The binder, a nanobody, covered a patch of the acyl-coenzyme A thioesterase PaaI from Pseudomonadota made up of the N-terminal helix, neighboring β-strands and nearby loops. This surface mixed glutamines and glutamates with hydrophobic side chains. All structures and outcomes described here were computed predictions, and binding was never measured.

Target sequence: MDADQIAQACAQQMFSHDNVSRTMGMEIVHMACRQSEVTMRVTAEMLNGHQTCHGGQIFSLADSAFAFACNSENESAVASACSIDFLRPAKENDVLTARAQALHQGRRVGIYIVNITNQNQELVAIFKGNSARLNQAVLPPDQRSDS

Starting nanobody: EVQLVESGGGLVQPGGSLRLSCAASGFTDIISIYSWVRQAPGKGLEWIGRISSYGITRYNPSLKSLVTISRDNSKNTLYLQMNSLRAEDTATYYCARWDYNGSPALLDTVEGLAYWGQGTTVTVSS

Folding the sequences together gives this model.
């Protein structure tokens, strides 16, 4: 598999066991090496008392996109620090797209930015995540260990 | 040699139900999003809905109560279940695959669809 096919396989493996991402209605729409693109429609259940999307829901979308990107090389990784800046409210039925990409990826530590936009391509939030690799594979050994 | 092949079309009476199938082959990307689209005689293309690799669906709001989209990943096959069919549901029905490198803003449109089947015709008539 090439690097982009590895990224897709890792995301498939992770998403299949990711109850939060699936139940929130997240959809992976693109994977590449150190990059991800994930969408989520804002549902009524996600709204705060001001009828805008709860910031924690936007954070969860960004965190999932970050996780798929930083695990995309079949090097299992976890978040070590994350921050988010909220720039625009999101409303019910908005389609949010989180686009993650590496700013830096060393052997153990990575830094990723995630831009969250709405269906009008307006910037809703910016997320930054620091990752730490666990020296483990994402994919099961018997599916791709031949290489 | 990517291919999408629809089947299951035919004549059905008003009030009836029909399930269409679409067999997908030759695609190498693991992440995939497929749509059903229809075209009534003399009309434009109408987006029905889509389904992701993980079974997450979206529907055209005007058709949501009439259709159900599903997929069987082990068979690389998609389904469109249609119920309570009316004469205005007479159309050619297509399955199509979203452009993996395209914009997510086009997910709920016909313009974002890169690969198309040949279509299967459904006629709703007494």
């Amino acid at each position: 598999m090439d690097a982009d096919q590895i990224a897709q396989a890792c995301a498939q493996q992770m998403f299949s066991h990711d109850n939060v991402s699936r139940t929130m209605g997240m959809e992976i729409v693109h994977m590449a090496c150190r990059q991800s693109e994930v969408t989520m429609r804002v549902t009524a259940e996600m709204l705060n008392g001001h009828q805008t999307c709860h910031g924690g829901q936007i954070f969860s979308l960004a965190d999932s996109a970050f996780a798929f990107a930083c695990n995309s090389e079949n090097e299992s990784a976890v978040a070590s620090a994350c921050s988010i800046d909220f720039l625009r409210p999101a409303k019910e039925n908005d389609v949010l797209t989180a686009r993650a990409q590496a700013l830096h990826q060393g052997r153990r530590v990575g830094i990723y930015i995630v831009n969250i936009t709405n269906q009008n391509q307006e910037l809703v939030a910016i997320f930054k995540g620091n990752s730490a690799r666990l020296n483990q594979a994402v994919l099961p050994p018997d599916q791709r260990s031949d290489s | 040699e990517v291919q999408l092949v629809e089947s299951g079309g035919g004549l059905v009476q008003p009030g009836g139900s029909l399930r269409l199938s679409c067999a997908a082959s030759g695609f190498t990307d693991i992440i995939s999003i497929y749509s059903w689209v229809r075209q009534a005689p003399g009309k434009g293309l109408e987006w029905i809905g889509r389904i992701s690799s993980y079974g997450i669906t979206r529907y055209n709001p005007s058709l949501k109560s009439l259709v159900t989209i599903s997929r069987d990943n082990s068979k690389n096959t998609l389904y469109l279940q249609m119920n309570s069919l009316r004469a205005e549901d007479t159309a050619t029905y297509y399955c199509a695959r979203w452009d993996y490198n395209g914009s997510p803003a086009l997910l709920d449109t016909v313009e974002g669809l890169a690969y198309w089947g040949q279509g299967t015709t459904v006629t709703v008539s007494s």

Residues are numbered sequentially along each chain, not by an antibody scheme. In the starting model, the binder's CDR1 loop lay against the helix around target Gln8. CDR2 reached target Gln12, Phe15, Glu27 and Ile28, and CDR3 rested on target Val29, His30 and Thr39. Each design made one swap in the baseline, the best design up to that point, and was compared with it.

## Design 1: position 33

The CDR1 swap p.Ile33Pro was predicted to be neutral, and the baseline was unchanged. Ile33 had only grazed target Glu27 and Val29, and proline made no consistent contact. Binder Ile31 gained packing against target Val29, while binder Asp29 and Ile30 lost contact with target Gln8 and Ala9, respectively. The isoleucine apparently contributed little in this background.

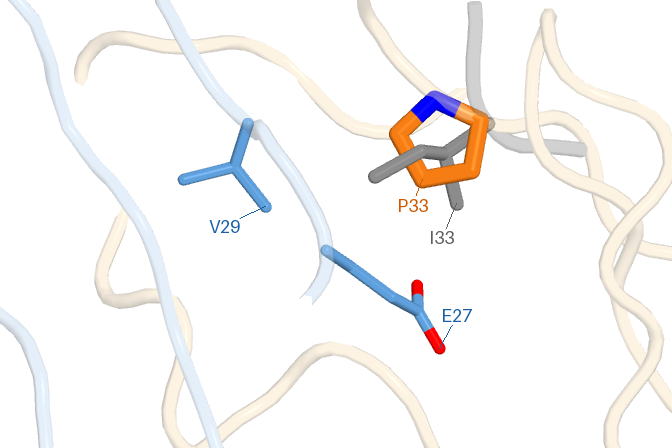
The p.Ile33Pro swap, with the old side chain in gray, the new one in orange, and target Glu27 and Val29 in blue. Here and below, any dashes link polar atoms that lie close in one sampled model; the description keeps to bonds found in a majority of the models.

## Design 2: position 103

With p.Ser103Asn in CDR3, predicted affinity increased, and this design became the baseline. Serine had made no lasting contact, whereas the longer asparagine just reached Gln121 in a target loop. Binder Asp29 stopped packing against target Gln8. An amide may suit this polar loop, but so faint a contact did not fully explain the gain.

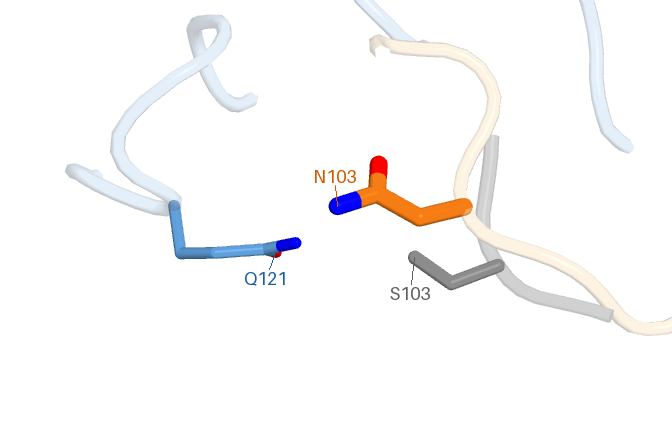
The p.Ser103Asn swap beside target Gln121.

## Design 3: position 100

The CDR3 swap p.Tyr100Pro gave a much poorer predicted binder and was dropped. Tyrosine had packed against target His30 and hydrogen-bonded to the backbone of target Met31. Proline did neither, and binder Trp98 also lost its contact with target Val29. Proline's small ring restricts the backbone, so it probably disturbed the loop as well as removing an aromatic surface.

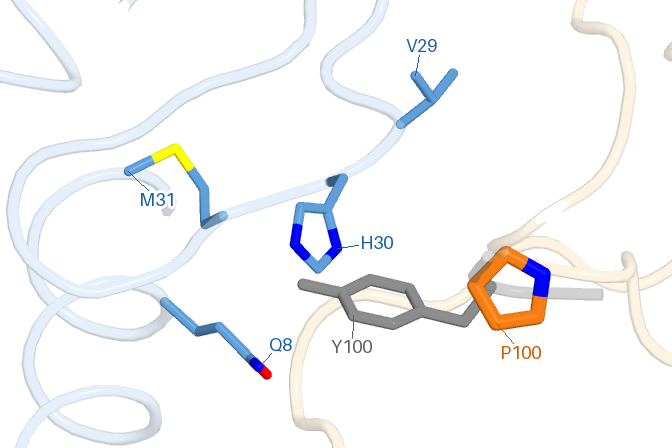
The p.Tyr100Pro swap with target Gln8, Val29, His30 and Met31.

## Design 4: position 102

Predicted affinity was essentially unchanged by p.Gly102Ser in CDR3, which was not kept. Neither residue engaged the target. Binder Asp29 and Ile56 gained packing against target Gln8 and Glu27, respectively, while binder Tyr100 lost its hydrogen bond to the target Met31 backbone. These shifts may have offset one another.

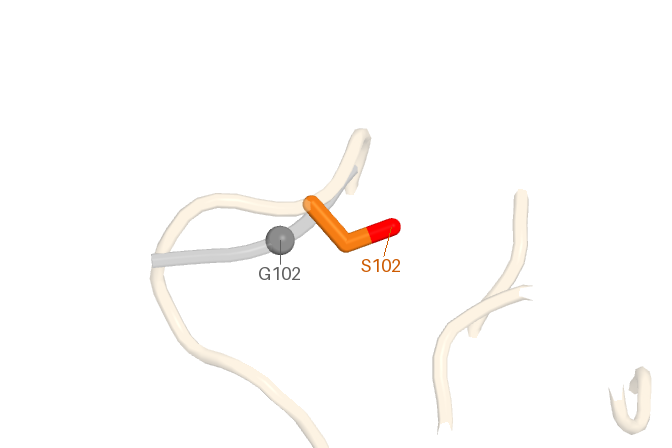
The p.Gly102Ser swap, with no target residue near enough to be drawn.

## Design 5: position 30

The CDR1 swap p.Ile30Tyr was computed to be highly unfavorable and was discarded. Ile30 had sat against Gln8 and Ala9 of the target helix, with its backbone hydrogen-bonded to Gln8. The variant could not be placed reliably on the target, so its contacts were unknown. A tyrosine ring may be too bulky for a site where the binder's backbone approaches the helix so closely.

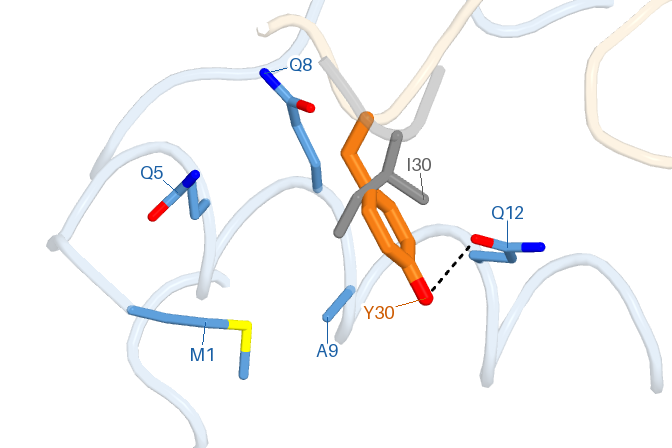
The p.Ile30Tyr swap with target Met1, Gln5, Gln8, Ala9 and Gln12.

## Design 6: position 54

In CDR2, p.Tyr54Gln was predicted to stabilize the complex and joined Asn103 in the baseline. Tyrosine had packed against target Gln12, Phe15 and Ile28. Glutamine kept the packing with Phe15 and Ile28 and formed hydrogen bonds to Gln12 and the Ile28 backbone. Its flexible amide, both a donor and an acceptor, plausibly matched these polar groups better than the ring had.

Changes nearby may also have contributed. The backbone of binder Ser53 bonded to target Gln12, and binder Ile33 and Ile56 settled against target Val29 and Glu27, respectively.

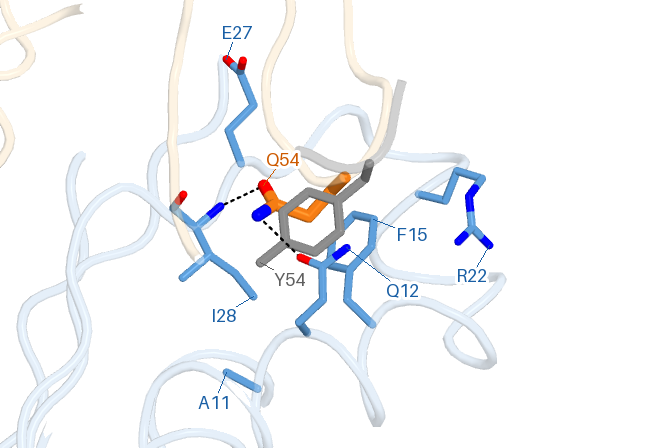
The p.Tyr54Gln swap among target residues including Gln12, Phe15 and Ile28.

## Design 7: position 56

The CDR2 swap p.Ile56Val was predicted to be neutral, so isoleucine stayed. Both side chains lay against target Phe15 and Glu27, which suggested that either β-branched residue could fill the site. Binder Pro104 lost contact with target Glu37 at no evident cost.

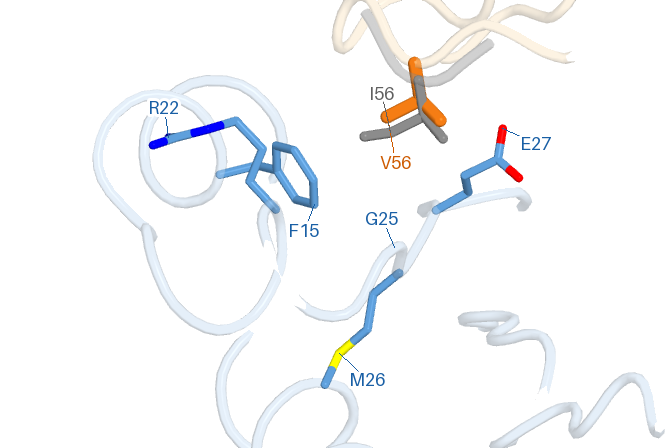
The p.Ile56Val swap with target Phe15, Arg22, Gly25, Met26 and Glu27.

## Design 8: position 101

The design carrying p.Asn101Arg in CDR3 was a better predicted binder and became the baseline. Asparagine had hydrogen-bonded to target His30, yet arginine found no regular partner. Binder Tyr100 also lost hydrogen bonds to target Gln8 and the Met31 backbone, and binder Pro104 lost contact with target Glu37. In exchange, binder Ile31 packed against target Met31, and binder Ala105 against target Val95. The benefit may have come indirectly from this repacking, since no contact of the arginine itself accounted for it.

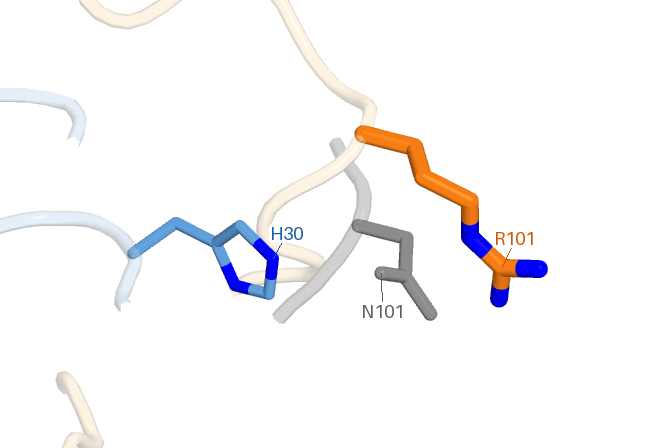
The p.Asn101Arg swap near target His30.

## Design 9: position 52

Predicted affinity decreased sharply with p.Ser52Asp in CDR2, and the swap was rejected. Serine had lain at the edge of contact with target Glu27, and the variant had no dependable modelled binding mode. Repulsion between the carboxylates was one possible cause, and crowding by a larger side chain was another.

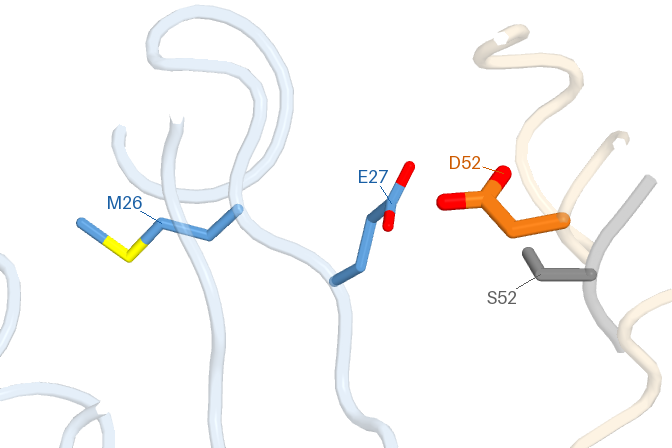
The p.Ser52Asp swap beside target Met26 and Glu27.

## Design 10: position 33

The CDR1 swap p.Ile33Val was predicted to be deleterious and was not retained. In this baseline Ile33 packed against target Val29, a contact that valine, one carbon smaller, did not maintain. New packing of binder Pro104 against target Thr97 did not compensate. Proline had been tolerated here in design 1, perhaps because Ile33 had not yet settled onto Val29 and there was little to lose.

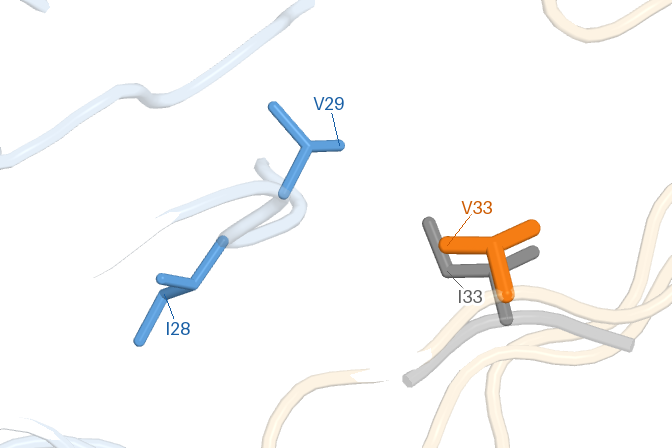
The p.Ile33Val swap with target Ile28 and Val29.

## Design 11: position 103

In CDR3, p.Asn103Pro was predicted to destabilize the complex greatly, and the baseline stood. By this stage Asn103 hydrogen-bonded to the backbone of target Gln119. Proline, which has no hydrogen-bond donor, merely brushed target Gln121, and binder Ala105 lost its packing against target Val95. Together with the earlier gain over serine, this suggested a need for a polar side chain long enough to reach the target loop, although proline may also have distorted CDR3.

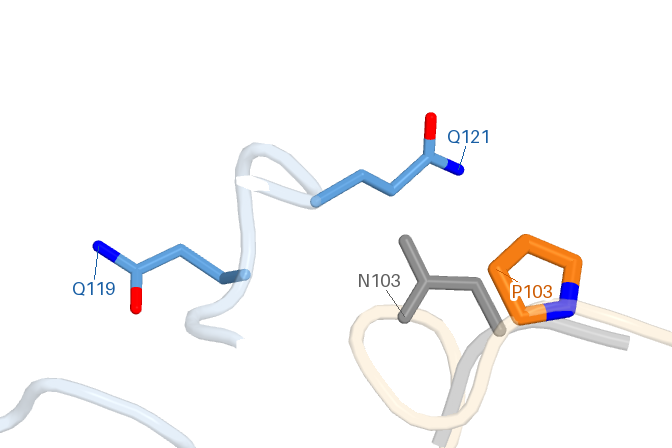
The p.Asn103Pro swap with target Gln119 and Gln121.

## Design 12: position 108

The CDR3 swap p.Asp108Gln was computed to be unfavorable and was set aside. Neither side chain touched the target consistently, and no other contact changed, so the interface offered no explanation.

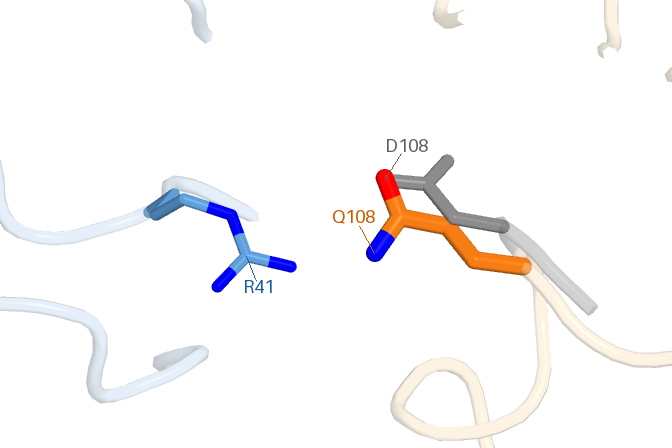
The p.Asp108Gln swap with target Arg41.

## Design 13: position 31

With p.Ile31Pro in CDR1, the design was a far poorer predicted binder and was not carried forward. Ile31 had packed against target Gln8, Ile28, Val29 and Met31, and its backbone had hydrogen-bonded to Gln8. Proline kept similar packing, with target His30 in place of Met31, but lost the hydrogen bond. Binder Asp29 also lost its hydrogen bond and packing with Gln8, and binder Ile30 its backbone bond to the same residue. Because proline lacks a backbone NH, it probably broke up a polar network that packing alone could not replace.

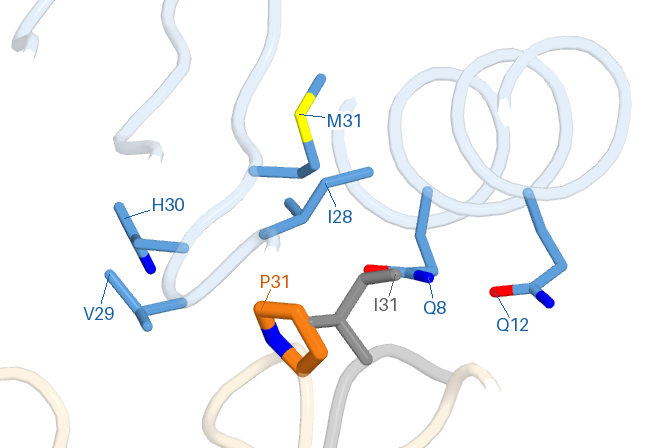
The p.Ile31Pro swap among target residues including Gln8, Ile28, Val29, His30 and Met31.

## Design 14: position 52

The CDR2 swap p.Ser52Val was predicted to be strongly deleterious, and serine was retained. The light contact of Ser52 with target Glu27 gave way to a model whose placement was too uncertain to interpret. Since valine is uncharged, repulsion could not explain both this result and that of aspartate. A need for serine's small size or its hydroxyl would fit both.

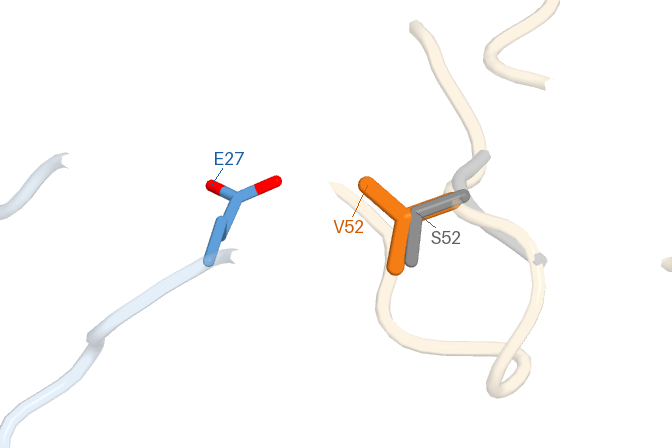
The p.Ser52Val variant laid onto the baseline's pose, beside target Glu27.

## Design 15: position 100

Predicted affinity decreased steeply with p.Tyr100Arg in CDR3, which was discarded. Tyrosine had rested against target His30, and the arginine variant yielded no trustworthy complex. As both a rigid residue and a flexible, charged one had fared badly here, the aromatic ring seemed to be the important feature.

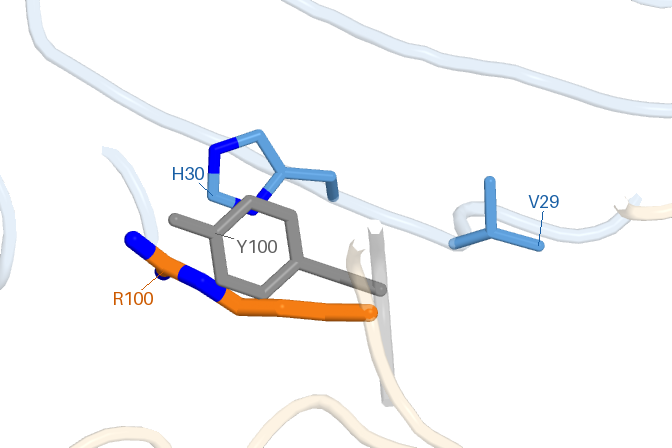
The p.Tyr100Arg variant laid onto the baseline's pose, with target Val29 and His30.

## Design 16: position 105

The CDR3 swap p.Ala105Thr was computed to be very unfavorable and was not adopted. Alanine had fitted against target Val95 and Gln119, whereas threonine kept only the Gln119 contact. A new hydrogen bond between binder Ser53 and target Gln12 did not make up the loss. The branched, partly polar side chain probably suited the spot beside Val95 less well than a methyl group did.

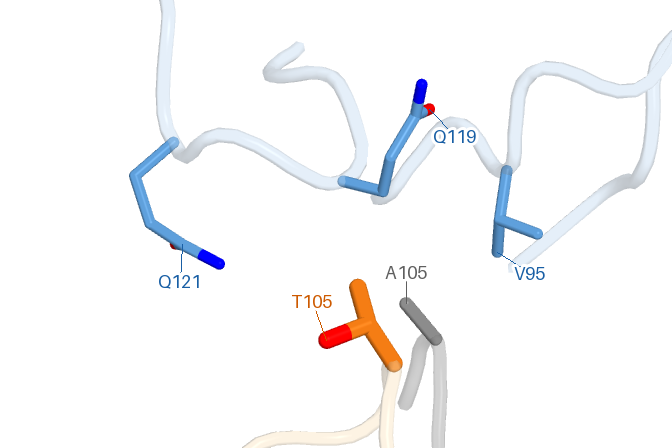
The p.Ala105Thr swap with target Val95, Gln119 and Gln121.

## The resulting interface

The best design overall was design 8, carrying p.Tyr54Gln/p.Asn101Arg/p.Ser103Asn. It was a far better predicted binder than the starting nanobody, and its interface was modelled with confidence.

Final sequence: EVQLVESGGGLVQPGGSLRLSCAASGFTDIISIYSWVRQAPGKGLEWIGRISSQGITRYNPSLKSLVTISRDNSKNTLYLQMNSLRAEDTATYYCARWDYRGNPALLDTVEGLAYWGQGTTVTVSS

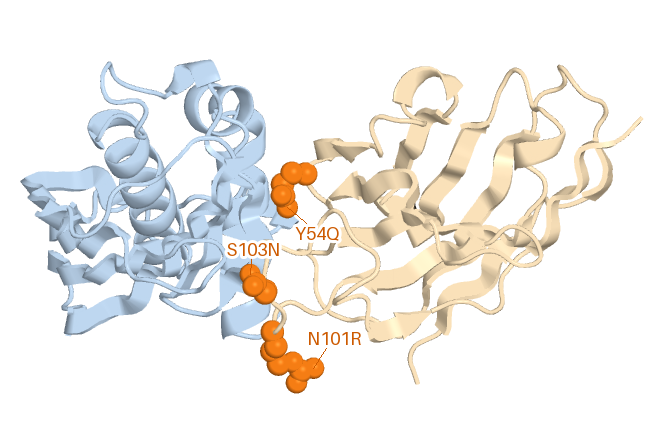
The whole final complex, with the target in pale blue, the binder in pale orange and the side chains that differ from the start as orange spheres.

In CDR1, the predictions favored hydrogen bonds to target Gln8 from Asp29 and the backbone of Ile30 and Ile31, with aliphatic side chains at 30, 31 and 33 covering the helix and the adjacent strand. In CDR2, they favored a small serine at 52 and a glutamine at 54 that bonded to target Gln12 while lying against Phe15. Either isoleucine or valine served at 56. Binder Arg50 and Arg58 formed salt bridges with target Glu27, although neither was varied.

In CDR3, the predictions favored an aromatic ring at 100 against target His30, an asparagine at 103 to reach the target Gln119 backbone, and a compact alanine at 105 beside target Val95. Binder Trp98 and Pro104, also never varied, covered target Val29 and Thr39. Arg101 and Asp108 were preferred in the binder despite lacking consistent contacts.

The predictions argued against proline at binder positions 31, 100 and 103, against larger side chains at 30, 52 and 105, against arginine at 100, and against shortening Ile33 once it lay on target Val29.